# Mutating a nanobody against a Flavobacterium protein

The target is a phage tail assembly chaperone-like domain-containing protein from Flavobacterium.

Target sequence: MKSNDAILENVKLTRNTLLTDSDWSQVPDSPLSEEKKAEWQKYRQELRDLTTLDNLATVIWPTKPL

Starting nanobody, the binder (both chains are numbered sequentially): QVQLVESGGGLVQPGGSLRLSCAASRSIDSNHIMGWYRQAPGKERESVASHYLFGVLAYADSVKGRFTISRDNAKNTVYLQMNSLKPEDTAVYYCTTLDVRSGEQSWGQGTQVTVSS

The predicted pose of the binder on its target:
Amino acid sequence: MKSNDAILENVKLTRNTLLTDSDWSQVPDSPLSEEKKAEWQKYRQELRDLTTLDNLATVIWPTKPL
Amino acid sequence: QVQLVESGGGLVQPGGSLRLSCAASRSIDSNHIMGWYRQAPGKERESVASHYLFGVLAYADSVKGRFTISRDNAKNTVYLQMNSLKPEDTAVYYCTTLDVRSGEQSWGQGTQVTVSS
């Protein structure tokens, strides 16, 4: 396996795990305020956008809210 | 909460070497991605080297072959060996951790590296 392939696989696995870990923030009856829910939506969108980067070797991971 | 403390920065001449260390206040394990990033004045932060899961290492193109990331889990420490330093490597270097299960990230205070004749 080429190193770029292994890096991409790691980024995808980590991103998917972090998305799954944050699904609770998006349920309709979440206890979060609208402001906090928006913070989690931004975080999740940043995670999805990671795989569109030109060089996955230089990923900077978004910061989880609170 | 993991606290990270960087050390080993300083002033060196072009072509020189430095070894940065990053001590973690708590155990780091196989679920932690460790990394180094840098930021020069007036520039955006960039990732320099990352130690991913399963021993996968990643480097920015600008440092490949010159920088080596390593970790010693027994000492809760991550290293960045920097060889063949160039003026463009001048920046504040930050150590990071990401716990891939919880999404918890920690950042160090940074250590200054200056490469100048």

All structures and outcomes here are computed rather than measured, with each mutation judged from a predicted interface.

1. Q: Is the G103R candidate predicted to bind more or less avidly than the starting design?
A: Far less avidly. Gly103, in the binder's CDR3, just grazes target Leu18 and Lys64, and with arginine the complex cannot be modelled reliably. A long, positive side chain may find no room here, especially beside a lysine.

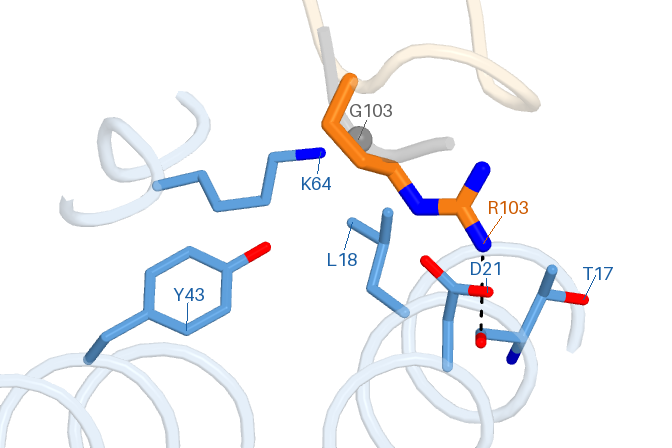
G103R near target Thr17, Leu18, Asp21, Tyr43 and Lys64, with the old side chain gray, the new one orange and target residues blue. Throughout, dashed lines are the polar contacts of just the one model drawn; a bond that most other predictions lack is treated as absent in the text.

2. Q: Does M34A enhance predicted binding?
A: No, it is essentially unaltered. Neither methionine nor alanine at this CDR1 position keeps contact with the target. The binder's neighbouring Ile33 gains packing on target Trp61, to no evident benefit, and Met34 stays.

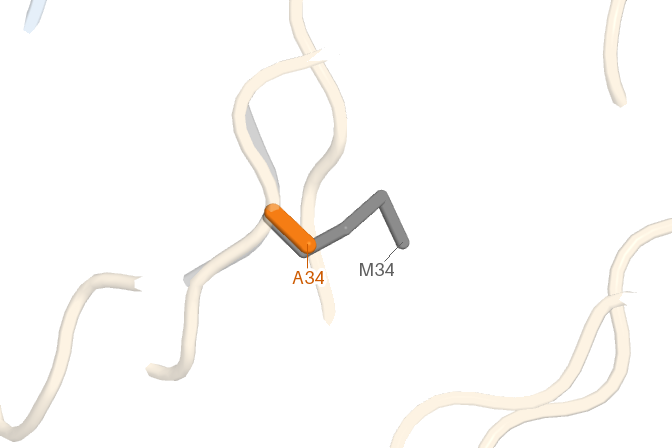
M34A, with no target residue close enough to draw.

3. Q: How does Y59T affect computed affinity?
A: Not discernibly. Tyr59, in the binder's CDR2, only brushes target Ala57, as does threonine, so the ring seems to add little. The starting design stands.

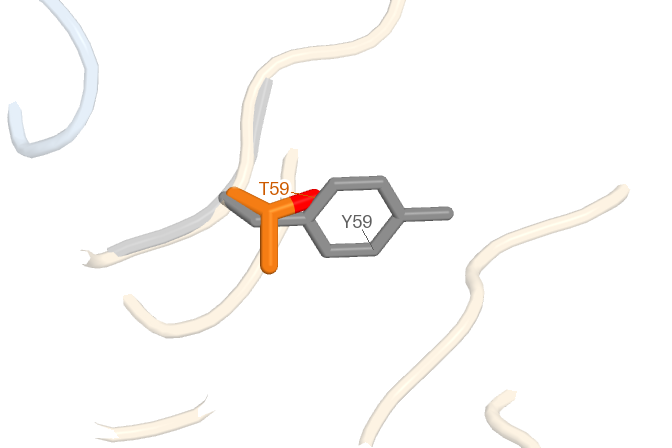
Y59T, with no target residue near enough to show.

4. Q: Is V100Y predicted to at least match the best design so far?
A: Yes, and it surpasses it. Val100 in CDR3 rests on target Thr14 alone, whereas tyrosine spans Leu13, Thr14 and Thr17. The binder's Phe54 also gains Leu13, although its Gln105 stops packing on target Trp61. Broader coverage of the target helix probably explains the gain, and V100Y is carried forward.

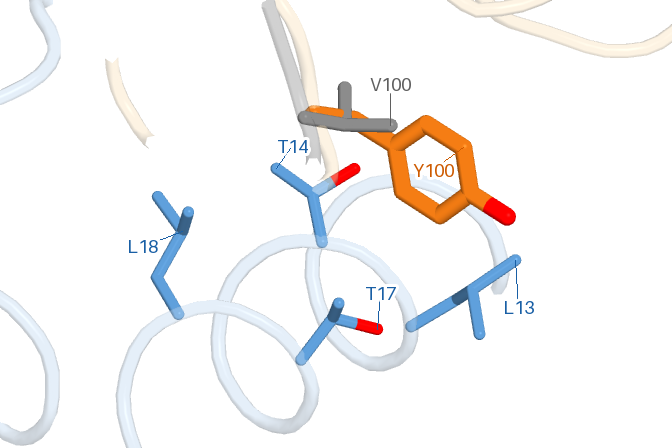
V100Y beside target Leu13, Thr14, Thr17 and Leu18.

5. Q: What is the net effect of Y100H on modelled binding?
A: Next to none. Histidine covers the same target residues, Leu13, Thr14 and Thr17, and adds a hydrogen bond to Thr14. A smaller flat ring apparently serves about as well, but Tyr100 is retained.

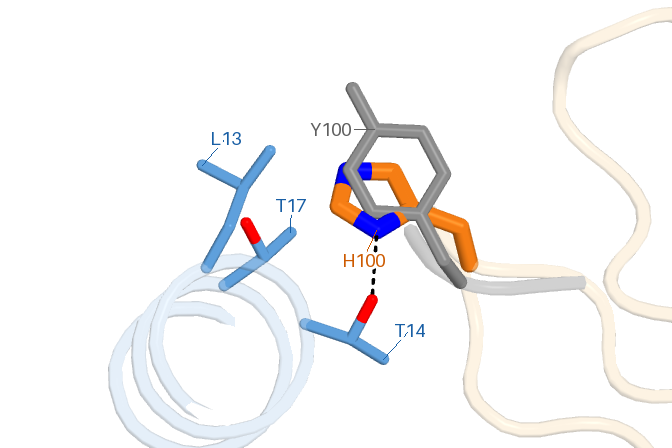
Y100H beside target Leu13, Thr14 and Thr17.

6. Q: Is complex formation predicted to be favoured or disfavoured by Q105T?
A: Disfavoured. Gln105 in CDR3 hydrogen-bonds to the backbone of target Trp61 and Pro62, while threonine, probably too short, merely skims Pro62 and Thr63. The binder's Tyr37 also loses its bond to the target's Val59 backbone. New contacts from binder Tyr52 to Trp61 and binder Leu98 to Leu18 do not compensate, so Gln105 stays.

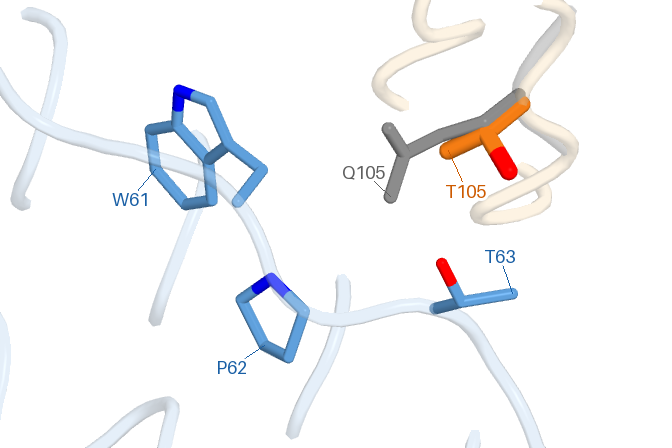
Q105T beside target Trp61, Pro62 and Thr63.

7. Q: Should we expect G103P to bind more or less avidly than the best design so far?
A: Much less avidly. Gly103 lightly touches target Leu18, Tyr43 and Lys64, and proline leaves no trustworthy model of the complex. Two very different replacements have now failed, suggesting that the loop needs glycine's small size or backbone freedom.

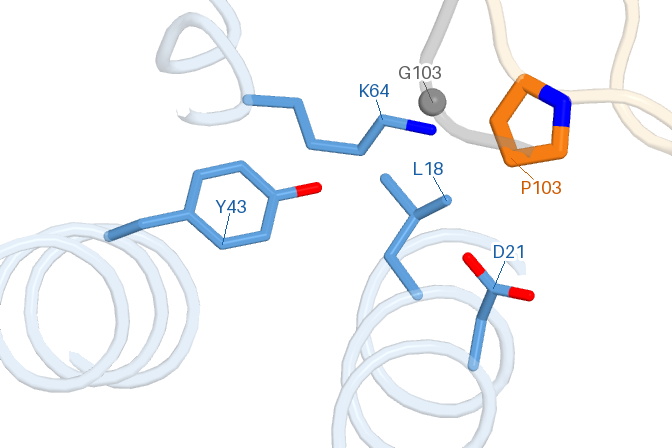
G103P laid onto the earlier design's pose, near target Leu18, Asp21, Tyr43 and Lys64.

8. Q: Does A58D improve predicted binding?
A: No, it reduces it sharply. Ala58 in CDR2 sits against target Ile7 and Ala57, and with aspartate no convincing arrangement emerges. Pressing a charge into this nonpolar patch is likely costly, so the mutation is dropped.

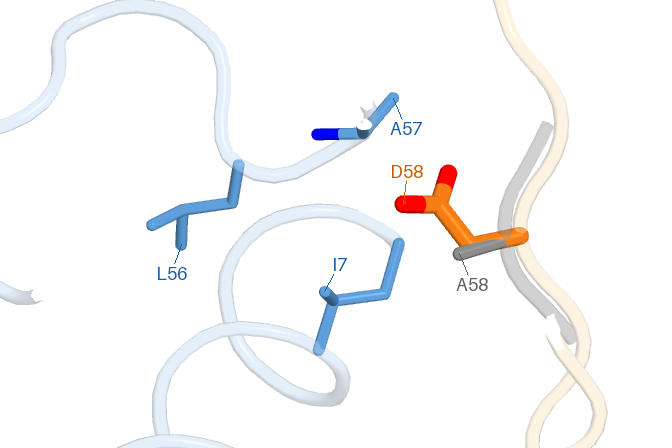
A58D near target Ile7, Leu56 and Ala57.

9. Q: What does A58V do to computed affinity?
A: Affinity increases. Valine meets the same target Ile7 and Ala57, presumably filling the space better. The binder's Tyr52 gains packing and a hydrogen bond with target Trp61, while its Tyr37 and Ser47 lose their contacts with target Val59 and Thr58, respectively. A58V joins V100Y in the best design so far.

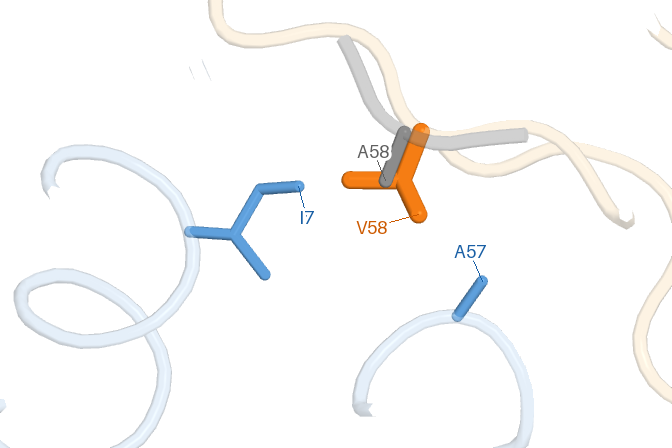
A58V beside target Ile7 and Ala57.

10. Q: Is R101H expected to bind at least as well as the best design so far?
A: No, it falls far short. At this CDR3 position, arginine and histidine both only graze target Thr17, Leu18 and Asp21. The binder's Tyr100 loses target Leu13 and its Val56 gains target Asn10, but these small shifts do not explain so large a drop. Arg101 stays.

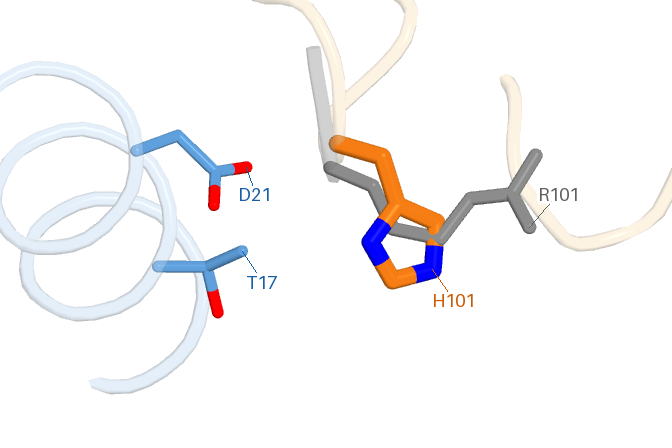
R101H near target Thr17 and Asp21.

11. Q: What is the net effect of I33N/L53N/V58I/R101L on predicted binding?
A: A large loss, with no dependable model of the complex. Beforehand, the binder's Ile33 packs on target Thr14, its Leu53 makes a backbone hydrogen bond with Asn10, its Val58 meets Ile7 and Ala57, and its Arg101 is peripheral. Making two nonpolar residues polar could hurt, as could crowding position 58, but no single mutation can be blamed. None is kept.

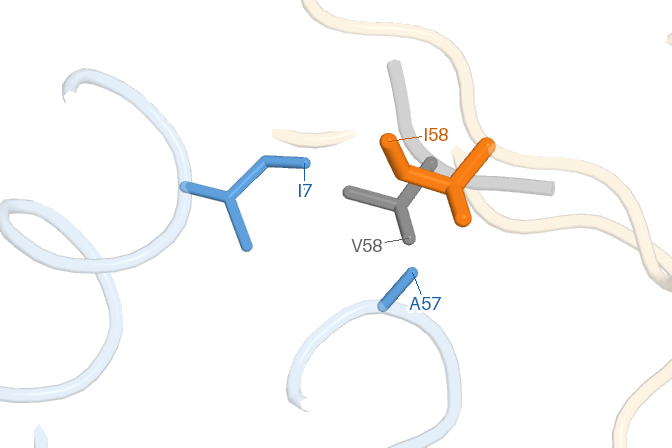
V58I, one of the candidate's mutations, beside target Ile7 and Ala57.

12. Q: Does F54G/V58A/Y100V/Q105T favour or disfavour formation of the modelled complex?
A: It strongly disfavours it. In the binder, Gly54 gives up phenylalanine's contact with target Leu13, Ala58 still meets Ile7 and Ala57, and Val100 only brushes the helix. Thr105 bonds to target Thr63 instead of the Trp61 and Pro62 backbone, and binder Tyr52 loses its bond to Trp61. The candidate undoes both earlier gains and repeats an unfavourable mutation, so the share of F54G is unknown. All are discarded.

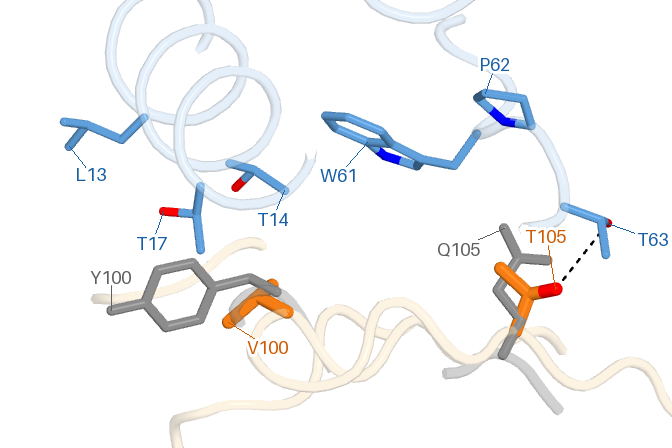
Y100V and Q105T with target Leu13, Thr14, Thr17, Trp61, Pro62 and Thr63.

13. Q: Is I33L/M34V/D99Y/E104D predicted to bind more or less avidly than the best design so far?
A: More avidly. Binder residue 33 moves from target Thr14 to Trp61. Residue 34 still makes no lasting contact, residue 99 still grazes target Leu18, and Asp104 keeps glutamate's salt bridge to target Lys64. The binder's Tyr52 stops packing on Trp61, and its Gln105 loses the bond to Pro62. These contacts offer no clear explanation and no mutation can take the credit alone, but all four are carried forward.

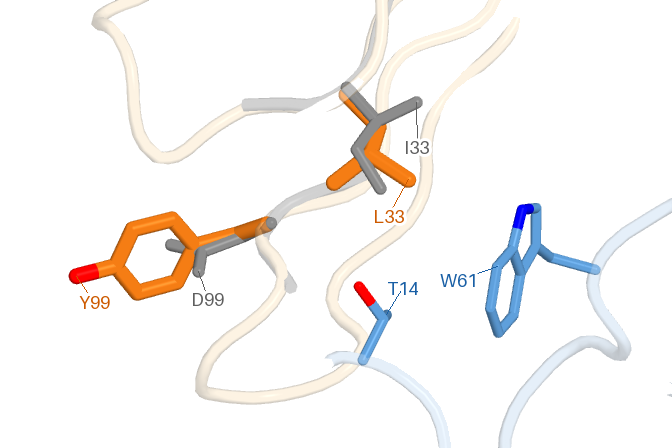
I33L and D99Y with target Thr14 and Trp61.

14. Q: Does R101T strengthen computed binding?
A: No, it is about the same. Threonine packs on target Thr17, which arginine barely reaches. The positive charge therefore seems dispensable, although the histidine result warns that not every replacement is tolerated. Arg101 remains.

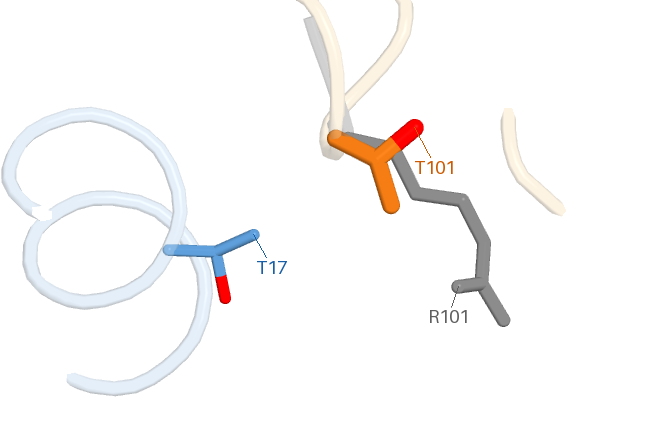
R101T beside target Thr17.

15. Q: How does Y100V alone affect predicted affinity?
A: Affinity decreases. Tyrosine now covers target Thr14 and Thr17, and valine keeps only Thr14. The binder's Leu53 also loses target Leu13, its Gln105 trades a bond to Thr63 for one to the Pro62 backbone, and its Arg45 gains Ile60. The ring's reach appears to matter in this background too, so Tyr100 stays.

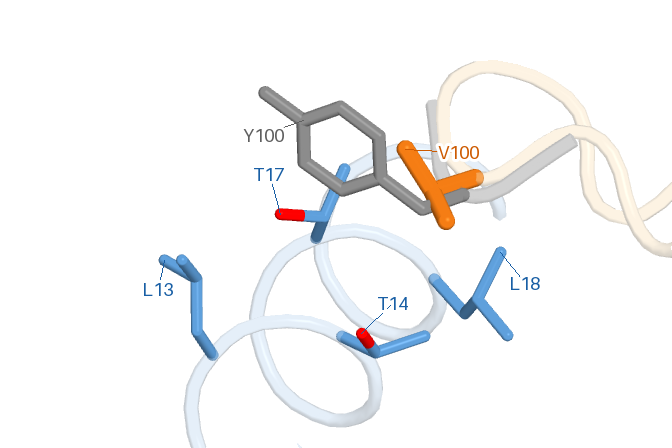
Y100V near target Leu13, Thr14, Thr17 and Leu18.

16. Q: Does Y100L match or exceed the best design so far in predicted binding?
A: No, it falls short. Leucine, like valine, holds target Thr14 but misses Thr17. The binder's Leu33 shifts from Trp61 to Thr14, its Tyr52 gains Val11 and Trp61, and its Gln105 loses the Thr63 bond. Since histidine was tolerated earlier, a flat ring probably matters more than hydrophobicity. Tyr100 is kept.

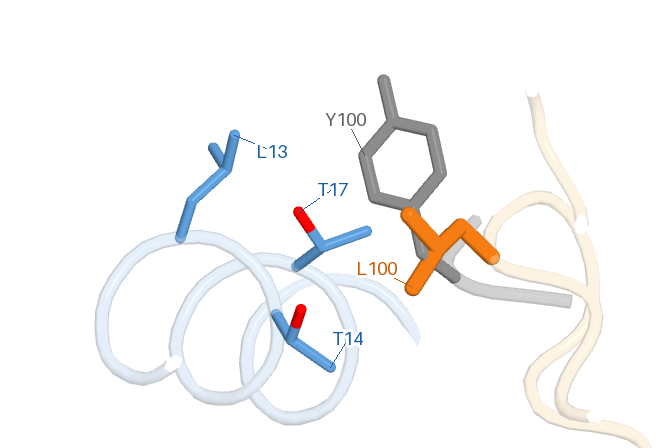
Y100L near target Leu13, Thr14 and Thr17.

The best design overall is candidate 13, carrying I33L/M34V/A58V/D99Y/V100Y/E104D. It is predicted to bind far better than the starting design, with moderate confidence in its interface.

Final sequence: QVQLVESGGGLVQPGGSLRLSCAASRSIDSNHLVGWYRQAPGKERESVASHYLFGVLVYADSVKGRFTISRDNAKNTVYLQMNSLKPEDTAVYYCTTLYYRSGDQSWGQGTQVTVSS

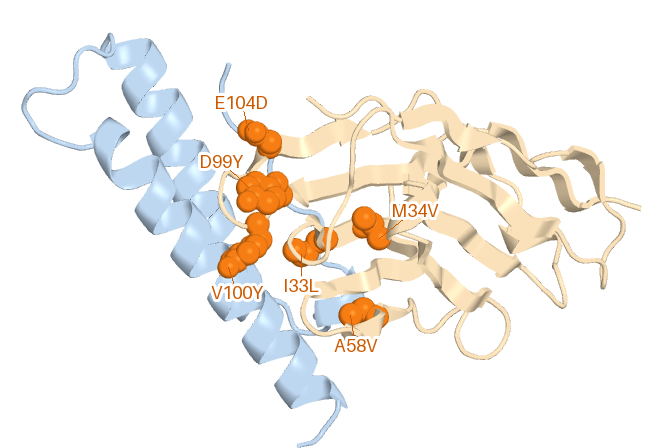
The final complex, with the target pale blue, the binder pale orange and side chains that differ from the start as orange spheres.

What does this target want from a binder? Along its first helix, the predictions favour a ring at binder position 100, tyrosine or histidine, that reaches both Thr14 and Thr17. Against target Ile7 and Ala57 they favour a compact nonpolar residue at 58, with valine ahead of alanine. At 105 they prefer glutamine, which can hydrogen-bond to the backbone at target Trp61, and at 103 they prefer glycine.

Other binder contacts support the final model but are not tested singly. Tyr52, Leu53, Phe54 and Val56 line the target helix from Ala6 to Leu13. Leu33, Leu98 and Tyr52 surround target Trp61, Tyr37 packs on Ile60, and Ser102 and the acidic Asp104 engage Lys64.

The predictions argue against aspartate at binder position 58, valine or leucine at 100, histidine at 101, arginine or proline at 103, and threonine at 105. Positions 34 and 59, which make little or no contact, appear more forgiving.